Mutating a nanobody against a Rhodococcus nucleotidyltransferase domain-containing protein

Target sequence, possibly one domain of the protein: MTGDPEIEHHSGKPRTADTDRLLAVLAAHRSGLRDLAHTYCARDIHVFGSVARGDAGPRSDIDLLASFNGPDYEQLMAMLGFAEQLTELLGVAVDVIARELSVDFVPGPTIALEM

Starting nanobody (VHH) binder: EVQLVESGGGLVQAGGSLRLSCAASGFTVSSYLMGWYRQAPGKQRVVVASINKDGDIGYPDSVKGRFTISRDNAKNTVYLQMNSLKPEDTAVYYCAKNNGSYSYRSLHWGQGTQVTVSS

Predicted starting complex, target first:
Amino acid sequence: MTGDPEIEHHSGKPRTADTDRLLAVLAAHRSGLRDLAHTYCARDIHVFGSVARGDAGPRSDIDLLASFNGPDYEQLMAMLGFAEQLTELLGVAVDVIARELSVDFVPGPTIALEM
Amino acid sequence: EVQLVESGGGLVQAGGSLRLSCAASGFTVSSYLMGWYRQAPGKQRVVVASINKDGDIGYPDSVKGRFTISRDNAKNTVYLQMNSLKPEDTAVYYCAKNNGSYSYRSLHWGQGTQVTVSS
Repeated sequence: MTGDPEIEHHSGKPRTADTDRLLAVLAAHRSGLRDLAHTYCARDIHVFGSVARGDAGPRSDIDLLASFNGPDYEQLMAMLGFAEQLTELLGVAVDVIARELSVDFVPGPTIALEM
Repeated sequence: EVQLVESGGGLVQAGGSLRLSCAASGFTVSSYLMGWYRQAPGKQRVVVASINKDGDIGYPDSVKGRFTISRDNAKNTVYLQMNSLKPEDTAVYYCAKNNGSYSYRSLHWGQGTQVTVSS
């Protein structure tokens, strides 16, 4: 079985088994992820970090980049709640970066999450 | 190396005041979104004050009017003035530099300073 054809290996190396596992966790919880994104007004959600590079290990978290609404403190509260609820939903640690709050952050390769 | 050192915590009677300090090194506090967070035993960390690079400040309703965040750019230090303290304000207080991520693992945190408010 080939992997998801929409996800390319940026380094040209095969994806690790942990990368495939974490992508499968995201796929299995797509409806819950969509519901949480609506609850927290999270938009334009992209995976980055080790999962997007294809080199995740056994202890890797899922790193997400997303946009949120409102002034900074509202974005902080929403993003924190989103990350916490996603961690509970997915059963793995989730880190979220608010795109508009970041300073000097360049994510590297990303994978868009279609909602 | 990014470092944040919180100080100023302690035991105080309800109705009292404390001023927390967060001395930063390895980065300029005025260039980043800085926040004060607190964590009571068995609870998640929650934000209680934020100040961004433009000087915009935010507080949740639970502390609004009682807590004030400020910074002194010459000292590269962020402060939290806490007035009218209540027993429910008892927690470890943390200063954090935010690189745009709000997970506990992604923020640069200080060691924390304990605040205990007695009735």

The site on the target includes a largely hydrophobic helix bearing Tyr73, Leu76, Met77, Met79 and Leu80, a strand from Asp95 to Ala98, and nearby loops, with charged residues such as Arg53, Asp61 and Asp72. Numbering runs sequentially along each chain and follows no antibody scheme. All structures and changes in binding here come from computational prediction, and none is measured in the lab. Each mutant is built on and compared with the current lead, initially the starting design.

1. p.Ser50Arg is predicted to be damaging. A small hydroxyl side chain in CDR2 becomes long and cationic, but neither version of the binder is placed reliably on the target, so contacts cannot explain the result.

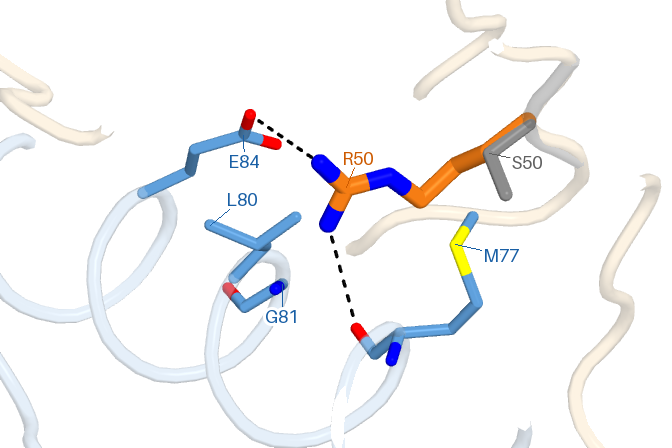
p.Ser50Arg near target Met77, Leu80, Gly81 and Glu84, with the old binder overlaid on the new pose (old side chain gray, new orange, target residues blue). Throughout, dashed lines are the polar contacts of just the one model drawn; the text counts only contacts that most of the models share.

2. p.Asn52Arg is computed to be unfavorable. Replacing this neutral CDR2 amide with a positive charge leaves the binding mode as uncertain as before.

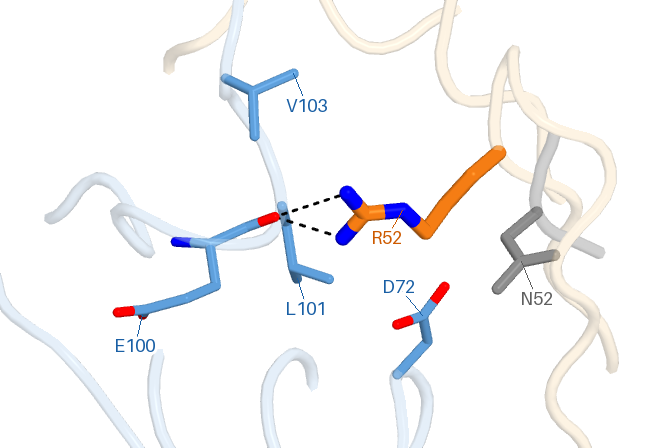
p.Asn52Arg with target Asp72, Glu100, Leu101 and Val103.

3. With p.Ser50Trp, predicted affinity is lower. A bulky aromatic ring settles the pose no more than arginine does at this position, and the starting design remains the current lead.

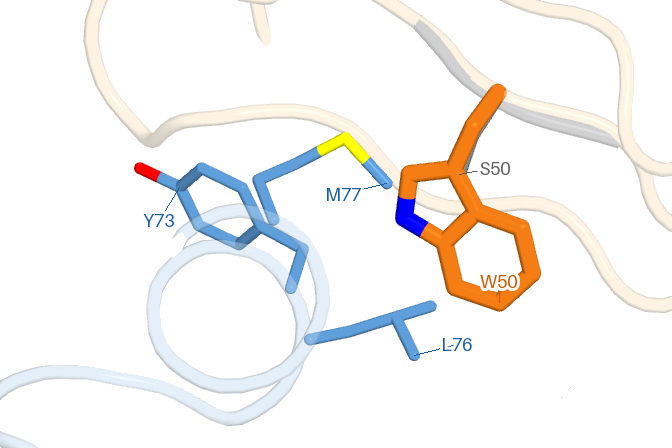
p.Ser50Trp near target Tyr73, Leu76 and Met77, with the old binder overlaid on the new pose.

4. p.Ser103Asp + p.Arg105Lys is predicted to be advantageous and becomes the current lead. The binder now takes a defined pose, though the contacts of these CDR3 residues hardly explain why. Binder Lys105 only grazes target Asp61, while binder Asp103 lies near target Asp61 and Asp95, whose like charges should repel it. Neither mutation can be credited alone.

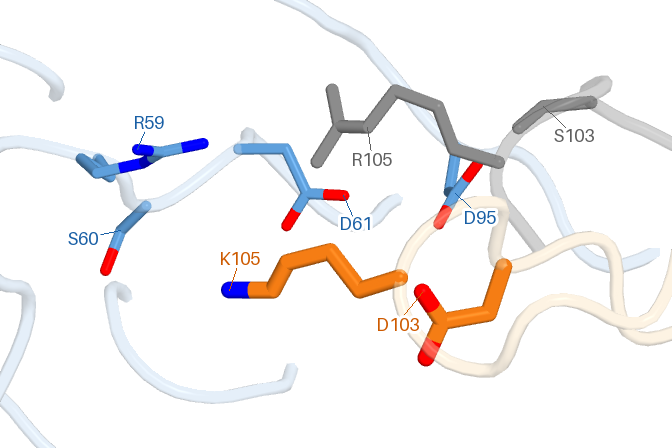
p.Ser103Asp + p.Arg105Lys near target Arg59, Ser60, Asp61 and Asp95, with the old binder overlaid on the new pose.

5. p.Leu33Arg + p.Gly100Asn is expected to reduce affinity sharply. In the current lead, CDR1 Leu33 rests against target Asp72, Leu76 and Leu101, and CDR3 Gly100 forms a main-chain hydrogen bond with the backbone of target Ala98. The mutant has no dependable pose. Placing a charge among leucines or crowding the close backbone pairing could each be responsible.

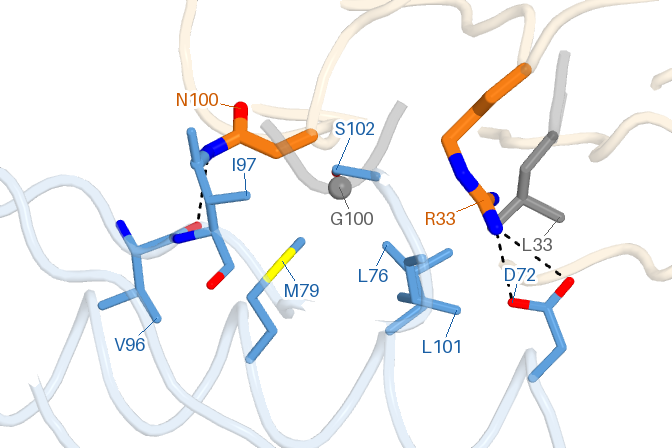
p.Leu33Arg + p.Gly100Asn with target Asp72, Leu76, Met79, Val96, Ile97, Leu101 and Ser102.

6. With p.Tyr102Glu, the modelled interface improves greatly, and the mutation is carried forward. The CDR3 tyrosine lies against target Leu80, whereas the glutamate finds no consistent partner. The pose shifts, however: binder Ser106 now meets target Met79 and hydrogen-bonds to target Asp95 through both backbone and side chain, and binder Asp103 is no longer near that aspartate. The benefit probably comes from this rearrangement.

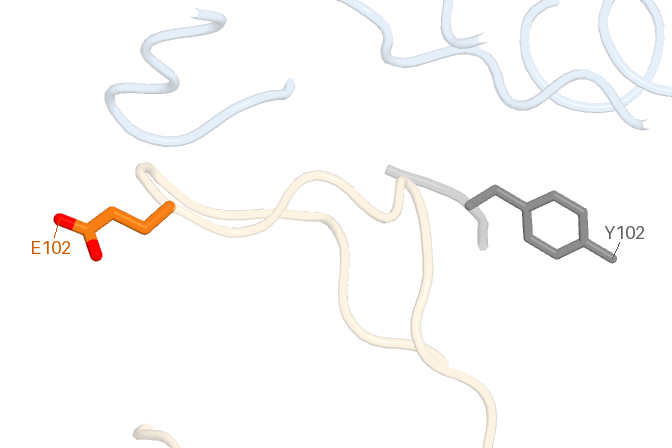
p.Tyr102Glu, with the old binder overlaid on the new pose and no target residue near enough to draw.

7. p.Asn99Asp is predicted to be tolerated, without a gain, and is not kept. Binder Asn99 in CDR3 touches target Ile97, hydrogen-bonds to target Ser102 and pairs backbones with target Val103; aspartate holds none of these steadily. Two new interactions may compensate: a hydrogen bond from binder Tyr32 to target Asp104, and a salt bridge from binder Glu102 to target Arg53.

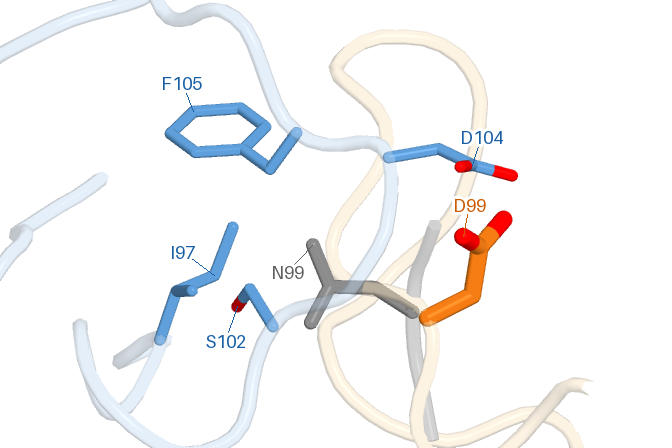
p.Asn99Asp with target Ile97, Ser102, Asp104 and Phe105.

8. p.Asn98Tyr is expected to enhance affinity, and this mutant becomes the current lead. The CDR3 asparagine offers only a hydrogen bond to the backbone of target Leu101. Tyrosine nestles among target Leu76, Met79, Leu101 and Ser102, hydrogen-bonding to that serine and to the target Ala98 backbone. A ring with a polar tip seems to suit this mixed pocket. Binder Glu102 also reaches target Gly49 and Arg53, and the binder Tyr59 backbone bonds to target Tyr73, while binder Tyr32 and Ser106 release target Val103 and Ile97, respectively.

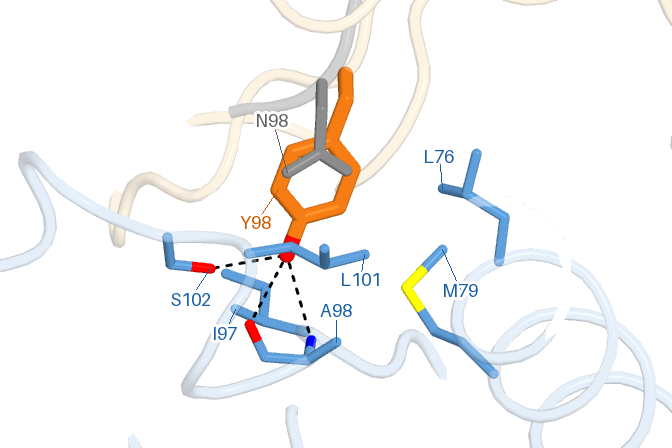
p.Asn98Tyr with target Leu76, Met79, Ile97, Ala98, Leu101 and Ser102.

9. p.Ile57Thr leaves predicted affinity essentially unchanged, and the current lead stays. Neither side chain at this CDR2 position engages the target consistently, which may explain the indifference. Binder Gln44 loses contact with target Glu84 at no evident cost.

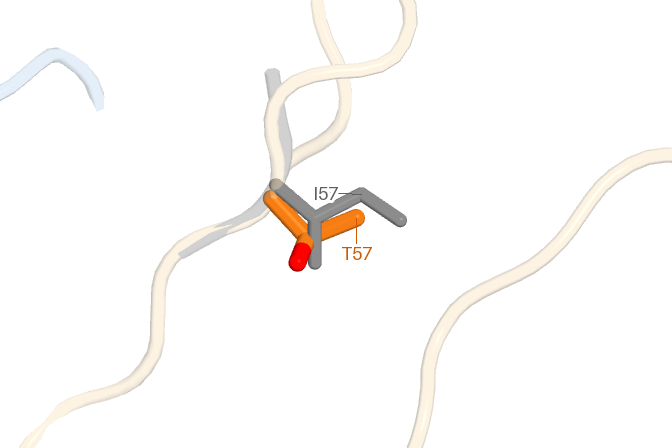
p.Ile57Thr, with no target residue near enough to draw.

10. p.Ser101Leu is computed to be unfavorable. The CDR3 serine only brushes target Ile97 and Phe105, while leucine presses against both and against target Phe48 and Pro107. Yet neighboring binder Glu102 loses its packing with target Phe48 and Gly49 and its salt bridge to target Arg53. The added hydrophobic contact apparently does not repay that disturbance.

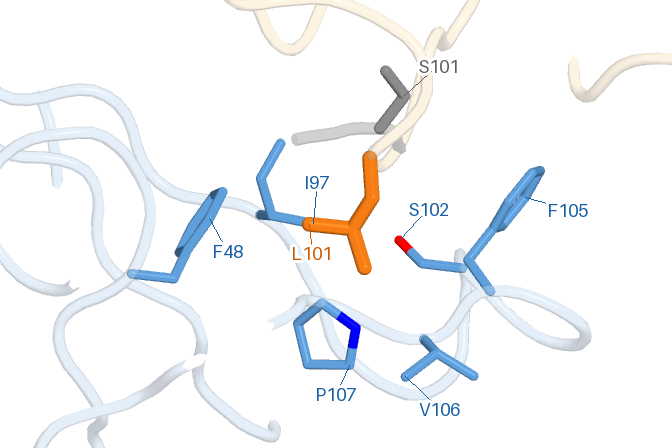
p.Ser101Leu with target Phe48, Ile97, Ser102, Phe105, Val106 and Pro107.

11. With p.Tyr98Ile, the modelled interface deteriorates severely. Of the tyrosine's partners, isoleucine retains only target Leu101, and its side chain cannot hydrogen-bond. Binder Tyr59 loses its bond to target Tyr73 and binder Glu102 leaves target Gly49, though binder Ser106 regains target Ile97. Hydrophobicity alone appears insufficient for this pocket.

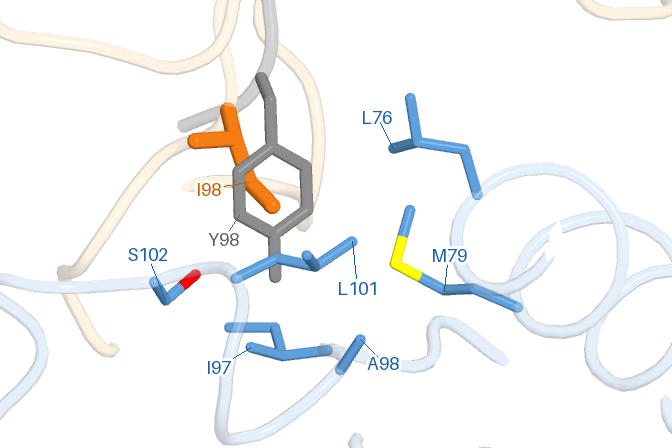
p.Tyr98Ile with target Leu76, Met79, Ile97, Ala98, Leu101 and Ser102.

12. p.Tyr98Val is predicted to be damaging. Valine likewise reaches only target Leu101, again suggesting that the tyrosine's length and hydroxyl matter. Binder Glu102 parts from target Gly49 and Arg53, and binder Trp109 from target Leu80, while binder Ser106 picks up target Ile97. The contacts do not explain why valine costs less than isoleucine.

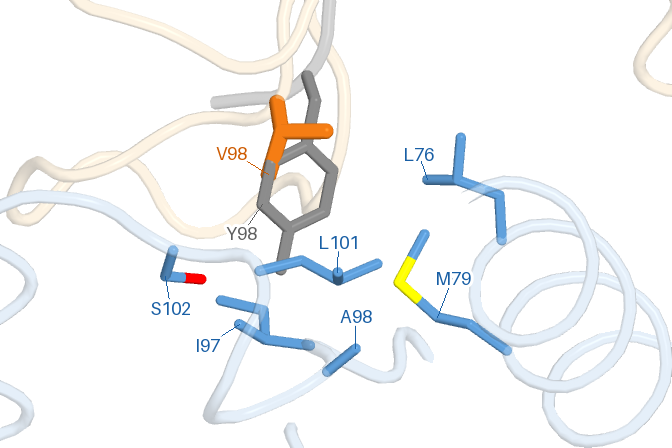
p.Tyr98Val with target Leu76, Met79, Ile97, Ala98, Leu101 and Ser102.

13. For p.Leu33Met, predicted affinity is lower. Both CDR1 side chains sit against target Asp72, Leu76 and Leu101, and the only loss is the backbone hydrogen bond from binder Tyr59 to target Tyr73. The contacts leave the cause unclear; branched leucine may simply fit more snugly than flexible methionine.

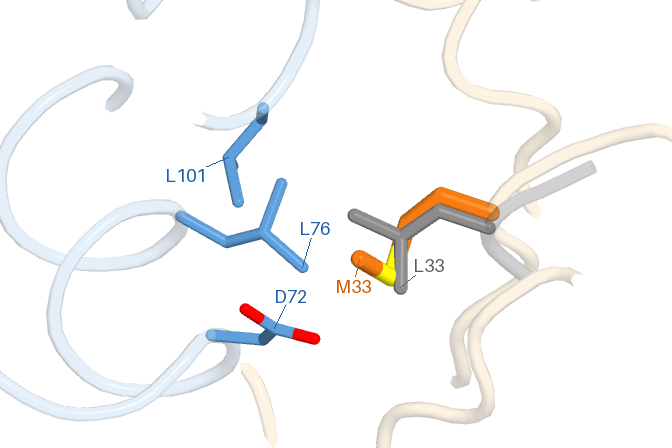
p.Leu33Met with target Asp72, Leu76 and Leu101.

14. p.Ser101Ile is expected to reduce affinity. Isoleucine replaces the serine's light touch with packing against target Phe48, Ile97 and Val106. Binder Glu102 again loses target Phe48, Gly49 and Arg53, and now sits near the like charge of target Asp104. As with leucine, bulk here seems to displace the adjacent glutamate.

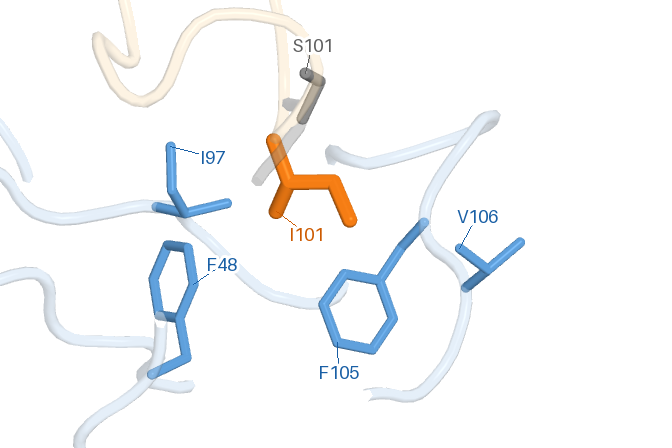
p.Ser101Ile with target Phe48, Ile97, Phe105 and Val106.

15. p.Glu102Tyr + p.Lys105Arg, which restores two starting residues, is computed to be unfavorable. Either basic side chain forms a salt bridge with target Asp61. The tyrosine lies against target Phe48, Phe105, Val106 and Pro107, but lacks the glutamate's salt bridge to target Arg53 and hydrogen bond to the target Gly108 backbone. Those losses are a plausible cause, although the two mutations are not separated here.

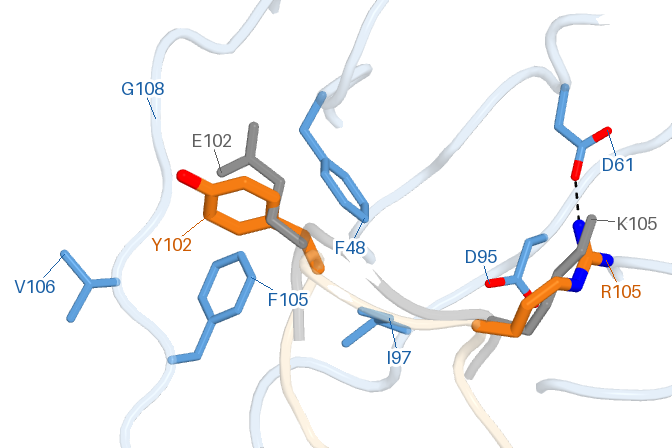
p.Glu102Tyr + p.Lys105Arg with target Phe48, Asp61, Asp95, Ile97, Phe105, Val106 and Gly108.

16. p.Tyr59His is predicted to be tolerated but does not replace the current lead. The backbone hydrogen bond from this CDR2 residue to target Tyr73 gives way to a marginal contact, suggesting that the bond contributes little on its own.

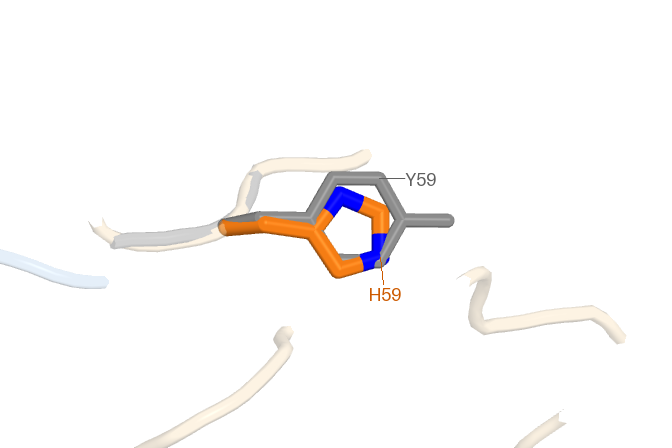
p.Tyr59His, with no target residue near enough to draw.

17. With p.Gly58Ile, predicted affinity is far lower. The CDR2 glycine just skims target Tyr73, and with isoleucine the binder can no longer be placed with confidence. A branched side chain may crowd the target ring or disallow a backbone shape that glycine permits.

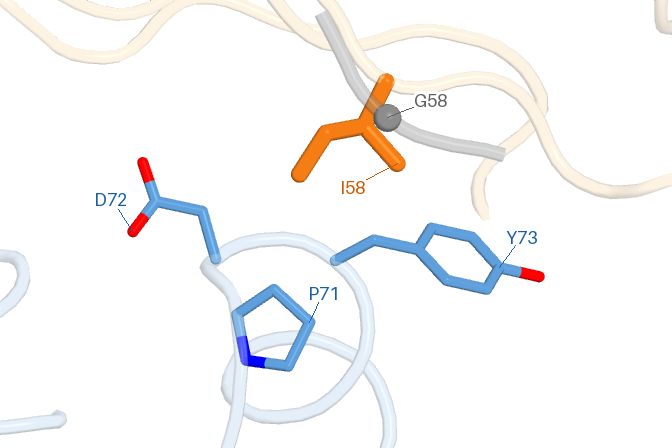
p.Gly58Ile with target Pro71, Asp72 and Tyr73.

18. p.Gly58Tyr + p.Tyr104Phe is predicted to be strongly damaging. Binder Tyr58 does pack against target Tyr73, but binder Val47 leaves target Leu76, and the hydrogen bonds from binder Tyr59 and Glu102 to target Tyr73 and Gly108, respectively, disappear. CDR3 residue 104 scarcely reaches target Asp95 in either form. Given the isoleucine result, losing the glycine is the likelier cause, though the phenylalanine may contribute.

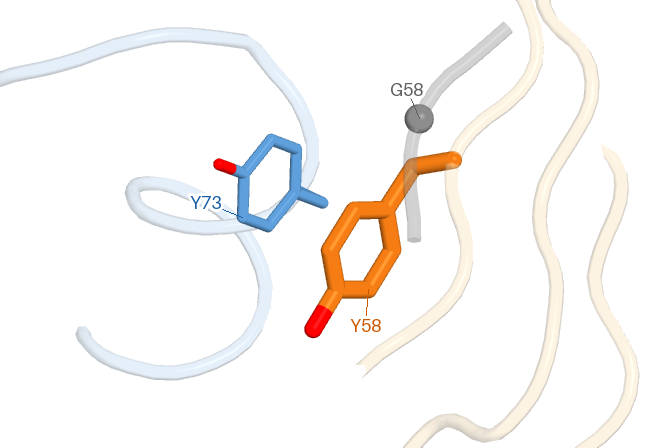
p.Gly58Tyr with target Tyr73.

19. p.Tyr59Met is computed to be roughly neutral and is not kept. Like histidine, methionine loses the backbone hydrogen bond and stays in faint contact with target Tyr73, so an aromatic ring appears unnecessary at this binder position.

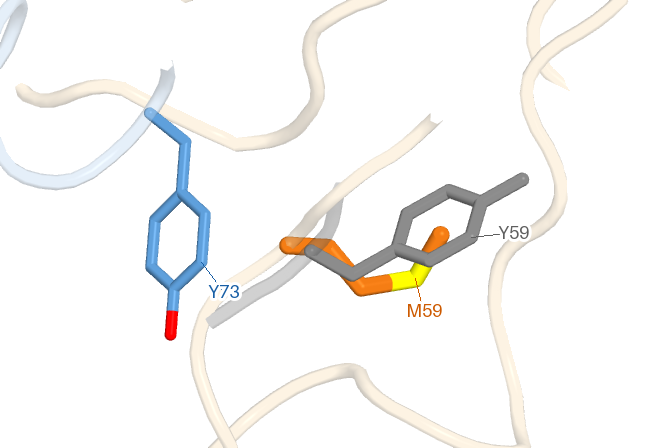
p.Tyr59Met with target Tyr73.

The best design is mutant 8, carrying p.Asn98Tyr + p.Tyr102Glu + p.Ser103Asp + p.Arg105Lys, all in CDR3. Its interface is confidently modelled, and its predicted affinity is far higher than that of the starting design.

Final sequence: EVQLVESGGGLVQAGGSLRLSCAASGFTVSSYLMGWYRQAPGKQRVVVASINKDGDIGYPDSVKGRFTISRDNAKNTVYLQMNSLKPEDTAVYYCAKYNGSEDYKSLHWGQGTQVTVSS

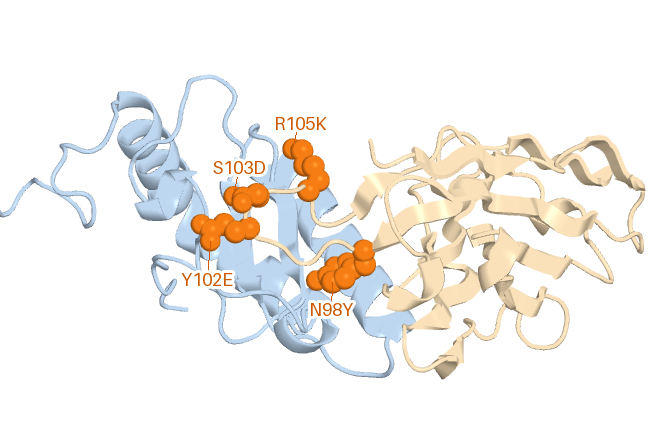
The final complex, with the target pale blue, the binder pale orange and side chains that differ from the start as orange spheres.

The predictions favor a binder that covers the target's helix with nonpolar side chains, many from the framework. Binder Val46 and Val47 together cover target Tyr73, Leu76 and Met77, binder Tyr37 and Trp109 meet target Leu80, and binder Leu107 meets target Met79. These positions are not varied, so their role is inferred from contacts. Leucine is preferred to methionine at binder position 33, and position 98 favors tyrosine, which both fills the pocket by target Leu76, Met79 and Leu101 and forms hydrogen bonds.

Around this core, the predictions favor complementary polar groups: binder Glu102 facing target Arg53, a basic residue at binder position 105 facing target Asp61, and hydrogen bonds from binder Ser106 and Asn52 to target Asp95 and Asp72, respectively. In the binder, positions 57, 59 and 99 accept the substitutions tried, while Gly58 and Ser101 are best left small. The changes to avoid are shorter aliphatic side chains at binder position 98 and bulk at 58 or 101, where added packing can come at the expense of contacts elsewhere in the modelled interface.